Mutational analysis of a minibinder against a Wolbachia ankyrin repeat protein

The target is an ankyrin repeat domain-containing protein from unclassified Wolbachia.

Target sequence: MNRFVTPQYFYRLINFRDQSSESTLLHQAVISNNTDAIEALLKYGANPLLKNKEGNIPLDLAQGNAREALIQSMKDQAQSKKKKVLDVIV

Starting minibinder sequence: SEKALVRVILKQLFSNKKEPLKKLFENGKFKEFLEKLDEEDAKIVEKIFEAFKKNPNGDPDALVDIVEEALKGEDPRHVIRALLILKFEIRAQQ

The predicted pose of the binder on its target:
């Protein structure tokens, strides 16, 4: 019945790029300096490497607290991937 | 937090997407759209519709507050999912 809620479809929705600006929700949260939204977006699979119409990723637009939150959340994701690889090898 | 993400999506809808929302809500397409959704998602979309209908030309921040209050008892993850589905549905107006 509802095929919109598969994990793969949710990932497409959270990362959807606006047709006019090609901005994602993560770009918007960064521009708005909304650190709580930035953290939630990355938790739900927002891709921080997608470019908007001007070729900017969210980090390119991030300043102040938004920049710090974005960098920290990206580091947390990278660290989590590292631990999973090490656990498999050992 | 999930609540912060809900507000960001609502703000985008009511600031930038009012006209596509009006078209969806005023056309026979809305009934067809609701029939495609799970009961949980349709319930949330209907609450958004009812709140928007009361003041469709209202201030975006006021509309966000009204809708957020109407959705207060709902699971934020279900709210996010329903909002993203709604946002995707109106993309044809871009």

Every structure here is modeled, and every statement about binding is a prediction drawn from the modeled interface rather than a measurement.

The first variant, L84→F in binder helix 5, is far less likely to bind than the starting design, by the model. The leucine rests against a hydrophobic patch formed by target F10, L13 and I14, whereas with phenylalanine the binder cannot be placed on the target with confidence. The larger, rigid ring may not fit the patch. The starting design remains the baseline.

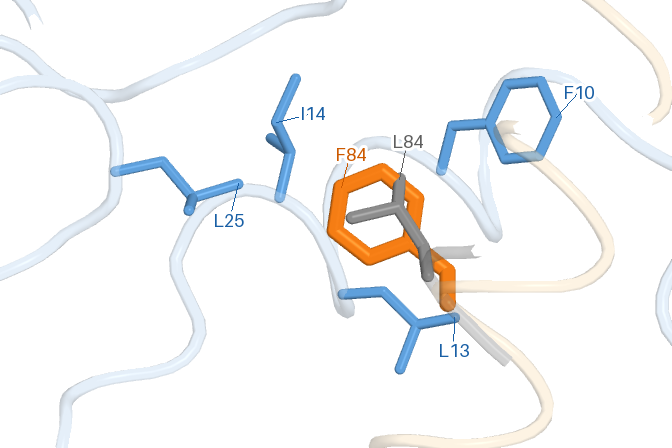
L84→F beside target F10, L13, I14 and L25, with the old side chain in gray, the new one in orange and target residues in blue. Only one of the repeated predictions is pictured each time, with dashes for its possible hydrogen bonds; a bond that most other predictions lack is treated as absent in the text.

With E2→D + K87→R, the design is predicted to be more likely to bind. In helix 1, the aspartate preserves the glutamate's salt bridge to target K43 and its hydrogen bond and packing with Y44. In helix 5, the lysine only grazes target F16 and L25, while the arginine settles against L25. Binder R91 also replaces binder K17 as the salt-bridge partner of target D18. The contacts change more around position 87, but neither mutation is tested alone. Both enter the baseline.

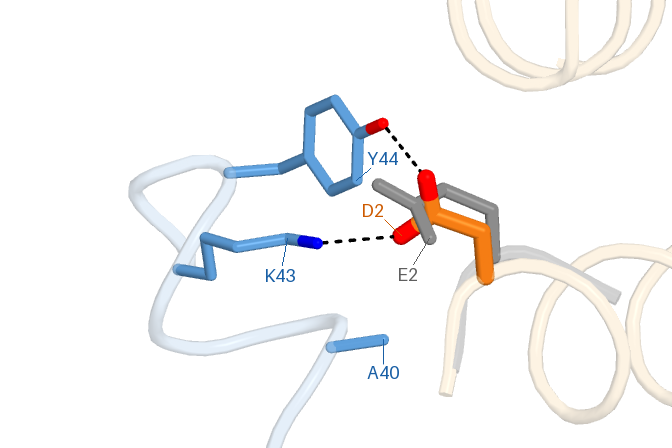
E2→D with target A40, K43 and Y44.

R87→F makes binding far less likely in the model. The ring lies against target F16 instead of L25, and binder R77 and R81 lose their respective contacts with target Y44 and F10. Binder K17 regains its salt bridge and binder F88 reaches target Y9, but these gains apparently do not offset the losses along helix 5.

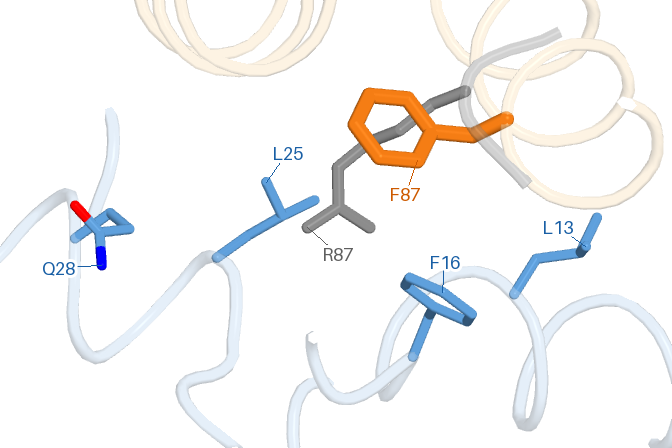
R87→F among target L13, F16, L25 and Q28.

Tried on the current baseline, L84→F again leaves the design far less likely to bind, according to the model. This time the ring has a defined position, touching target F10, L13 and I14 and extending to L25, which binder R87 no longer contacts. Both results suggest that leucine already fills this site and that extra bulk disturbs its neighbors.

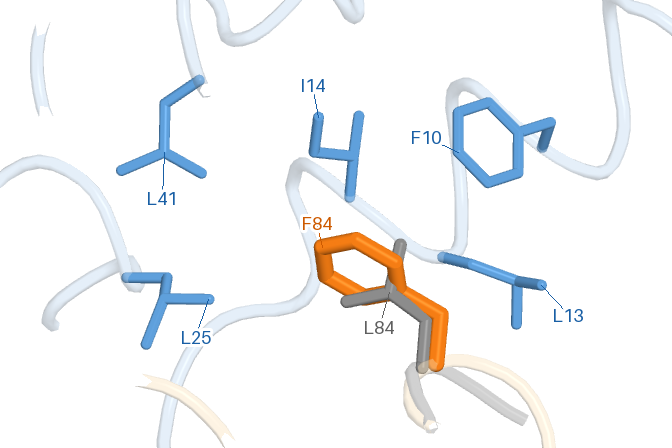
L84→F with target F10, L13, I14, L25 and L41.

The model rates E40→V + F88→R as less likely to bind. Binder position 40, in helix 3, makes no lasting target contact with either side chain. At position 88, arginine retains the phenylalanine's contacts with target L13 and F16 and adds a hydrogen bond to Y9. Placing a charge against these nonpolar residues may cost more than that bond returns, although an effect of the valine cannot be excluded.

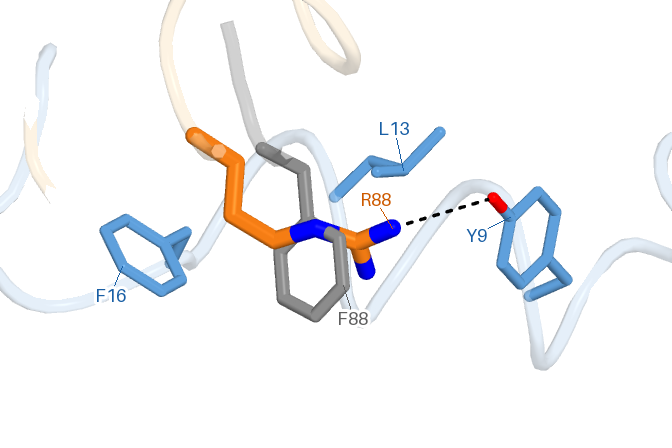
F88→R near target Y9, L13 and F16.

R87→A lowers the predicted likelihood of binding. The alanine touches target F16 rather than L25. Binder Q12 loses its hydrogen bond to target Q28, binder R81 leaves target F10, and target D18 pairs with binder K17 instead of R91. Since a small side chain also falls short, ring bulk is unlikely to be the only difficulty at this position.

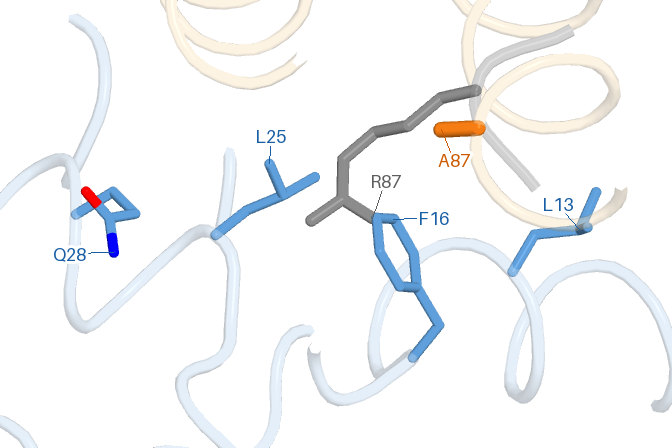
R87→A with target L13, F16, L25 and Q28.

The R87→I variant is also less likely to bind, by the model. Isoleucine makes the same exchange of target L25 for F16, while binder L84 gains contact with target F16 and binder K17 pairs with target D18. More hydrophobic contact with F16 does not seem to replace what the arginine provides.

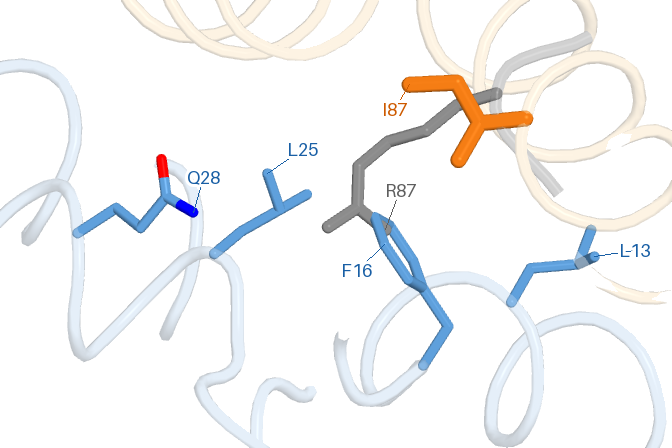
R87→I beside target L13, F16, L25 and Q28.

For D41→R + R87→M, the prediction is that binding is less likely. Binder D41 only brushes target V5, and its replacement finds no consistent partner. Methionine, although long and flexible, also lies against target F16 instead of L25. The contact of binder R77 with target Y44 and the salt bridge of binder R91 with target D18 disappear. The pattern resembles the other replacements of R87, but the effects of the two mutations cannot be separated.

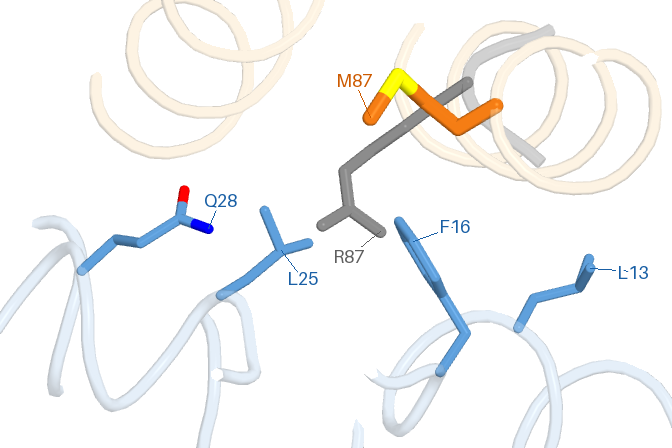
R87→M near target L13, F16, L25 and Q28.

A4→L + R81→L gives a design that the model finds far less likely to bind. At binder position 81, leucine maintains the arginine's contacts with target V5 and F10. At position 4, leucine keeps target D36 but loses A37. The backbone hydrogen bond between binder S1 and target D36 breaks, and binder R77 leaves target Y44. A larger residue at position 4 may lift the start of helix 1 off the target, though this variant does not isolate that effect.

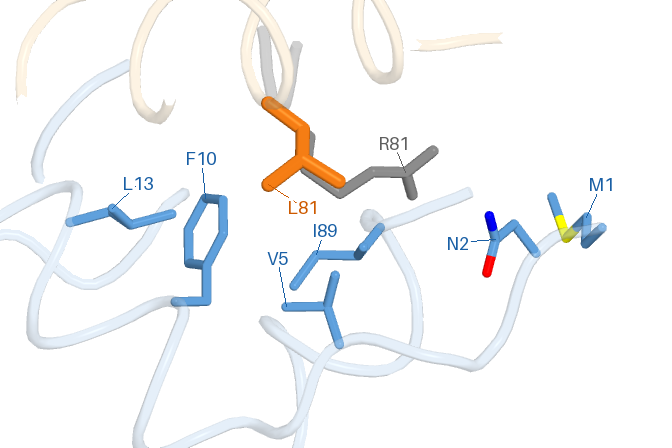
R81→L with target residues including N2, V5, F10 and L13.

With R87→W, binding is predicted to be far less likely. The indole contacts target F16 in place of L25, with no other contacts changing. Loss of L25 is again a plausible contributor, but the contacts do not explain why the penalty is so large.

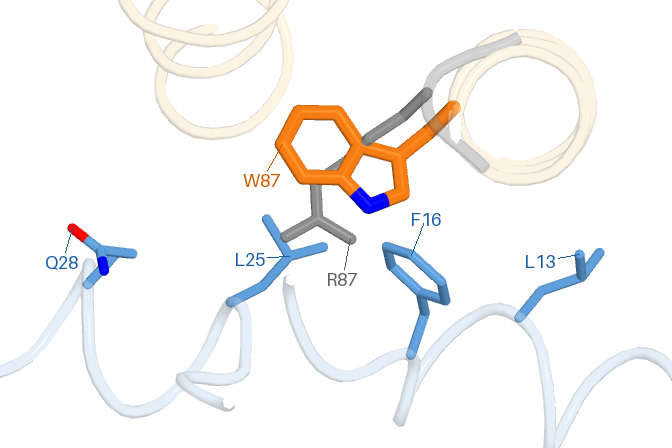
R87→W among target L13, F16, L25 and Q28.

F88→K is less likely to bind than the baseline in the model. Lysine still lies along target L13 and F16. Binder R87 gains a salt bridge to target D18, while binder R91 loses contact with target F16. This single mutation agrees with the earlier arginine variant and suggests that the patch prefers an aromatic face to a flexible, positively charged chain.

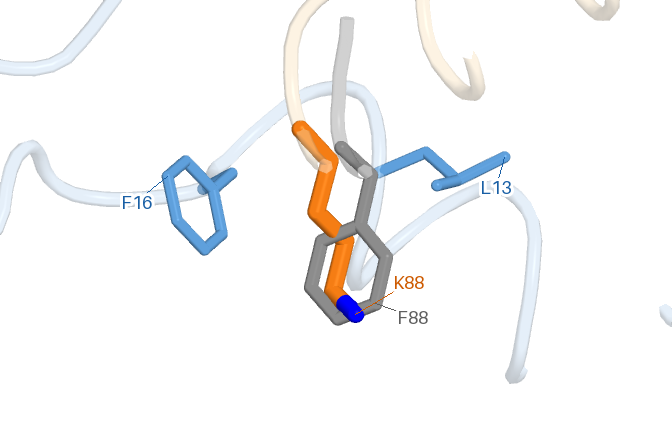
F88→K beside target L13 and F16.

V8→F makes the design more likely to bind, by the model. The valine in binder helix 1 scarcely reaches target L25, N34 and A37, whereas phenylalanine rests firmly against them and against Q28 and A29 as well. The ring probably fills space that valine leaves empty. The gain comes despite the loss of the hydrogen bonds from binder S1 and Q12 to target D36 and Q28, and of the contact between binder A4 and target A37. V8→F joins E2→D and K87→R in the baseline.

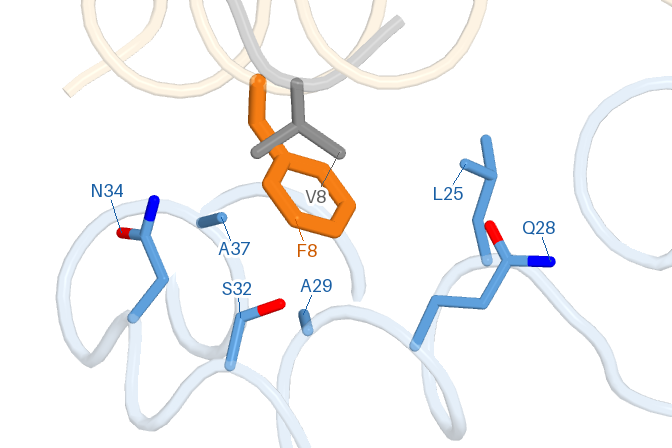
V8→F with target L25, Q28, A29, S32, N34 and A37.

I85→L + A92→S leaves the predicted likelihood of binding about the same. Leucine makes fuller contact with target L13 than isoleucine does, and binder D38 comes against target R3. Serine keeps the alanine's contact with target F16 but loses the backbone hydrogen bond to Q19. These changes may cancel or may each matter little, and neither mutation is retained.

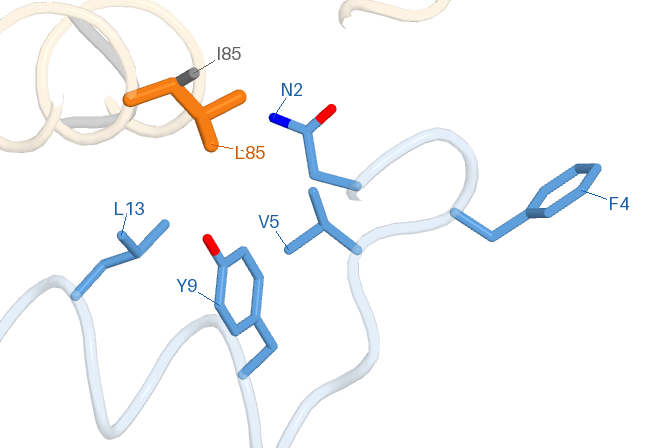
I85→L near target N2, F4, V5, Y9 and L13.

By the model, K17→E + A92→Q is about as likely to bind as the baseline. Binder position 17 has no persistent target contact in this background with either charge. Glutamine at position 92 gives up the contacts with target F16 and Q19, which suggests that those made by A92 are dispensable. The baseline is unchanged.

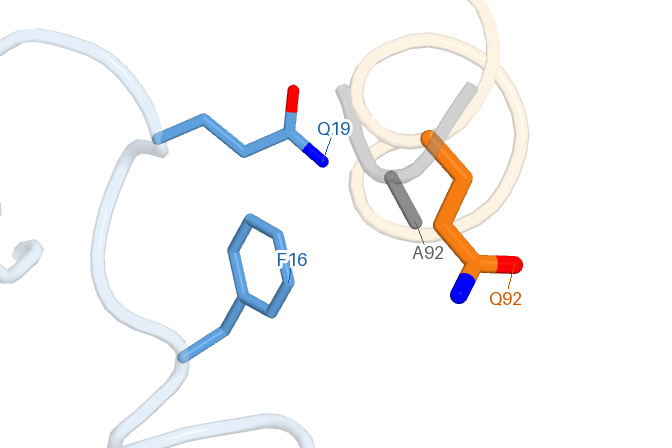
A92→Q with target F16 and Q19.

D38→S + R87→Y has little effect on how likely the design is to bind in the model. The serine, in a binder loop, only skims target R3. Tyrosine contacts both target F16 and L25 and hydrogen-bonds to Q28, while binder I9 loses its contact with target L25. Unlike the earlier replacements of R87, tyrosine preserves the L25 contact and finds a polar partner, which may explain why it is tolerated. The second mutation and the presence of binder F8 limit that comparison. The variant is not carried forward.

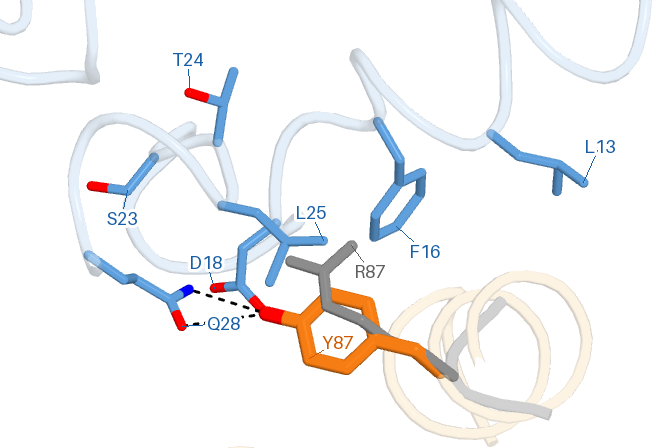
R87→Y with target residues including F16, D18, L25 and Q28.

The L5→Y + D41→T variant is predicted to be far less likely to bind. In the baseline, binder L5 nestles among target A40, L41 and Y44, while binder D41 has no stable contact. The variant yields no reliable arrangement of the complex. A large ring with a polar tip probably fits the leucine's hydrophobic site poorly, but the threonine may also contribute.

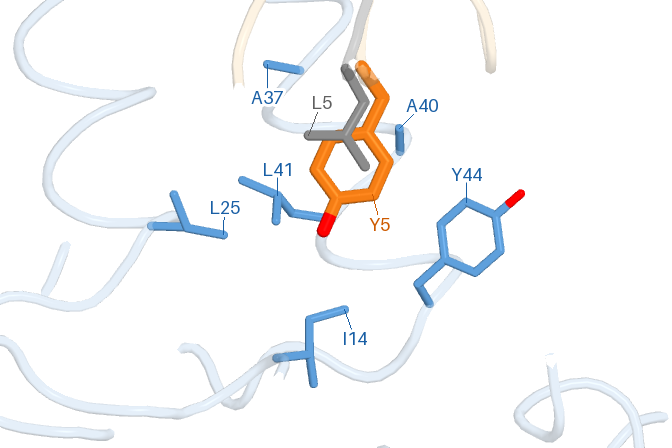
L5→Y with target residues including A37, A40, L41 and Y44.

After K36→P, binding is about as likely as before, according to the model. Both lysine and proline at this position in binder helix 2 make only glancing contact with target F4. The neighboring binder L37 now leans against F4 without evident benefit, and the mutation is not kept.

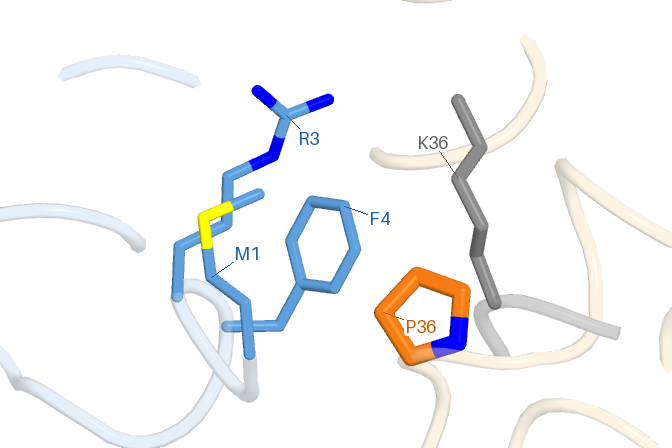
K36→P near target M1, R3 and F4.

R81→L + R91→D is more likely to bind, by the model. In this baseline, binder R81 contacts target V5, whereas leucine also reaches N2 and F10. At position 91, aspartate gives up the salt bridge to target D18 but lies against F16, D18 and Q19, forming hydrogen bonds with Q19 that involve both backbone and side chain. Binder R87 gains a hydrogen bond to the backbone of target F16, while binder F8, R77 and A92 lose their respective contacts with target L25, Y44 and F16. The shorter residue at 91 may let helix 5 sit closer to this target loop, though neither mutation can be credited alone. The result also suggests that A4→L was the main liability in its earlier pairing with R81→L. R81→L and R91→D both enter the baseline.

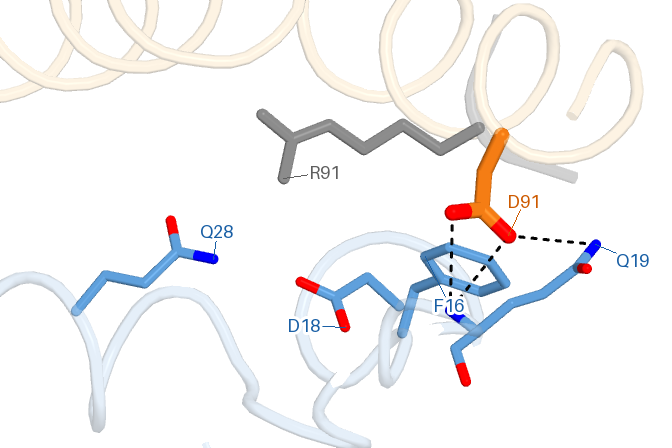
R91→D with target F16, D18, Q19 and Q28.

The best design overall carries E2→D + V8→F + R81→L + K87→R + R91→D. Its interface is modeled with confidence, and it is predicted to be far more likely to bind than the starting design.

Final sequence: SDKALVRFILKQLFSNKKEPLKKLFENGKFKEFLEKLDEEDAKIVEKIFEAFKKNPNGDPDALVDIVEEALKGEDPRHVILALLILRFEIDAQQ

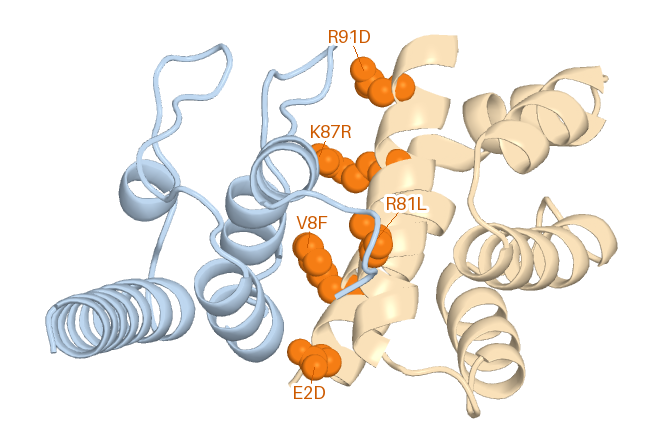
The whole final complex, with the target in pale blue, the binder in pale orange and side chains that differ from the start as orange spheres.

For this target, the predictions favor closely sized hydrophobic residues on binder helices 1 and 5, flanked by polar contacts. Helix 1 supplies an acidic residue at position 2 for target K43 and Y44, a small residue at 4 beside D36, leucine at 5 for A40, L41 and Y44, an aromatic ring at 8 for Q28, A29, N34 and A37, and isoleucine at 9 for L25. Helix 5 places aliphatic residues at 80, 81 and 84 against target Y44, V5, F10, L13 and I14, and phenylalanine at 88 against R12, L13 and F16. Binder position 87 favors a long side chain that reaches target L25 and can hydrogen-bond, as arginine does, while aspartate at 91, tested together with leucine at 81, engages target Q19.

The predictions disfavor phenylalanine at binder position 84, positive charge at 88, and alanine or largely nonpolar residues at 87 that trade target L25 for F16. On the less direct evidence of paired mutations, they also disfavor added bulk at 4 and 5. The mutations tried at binder positions 17, 36, 38, 85 and 92 offer no evident predicted gain.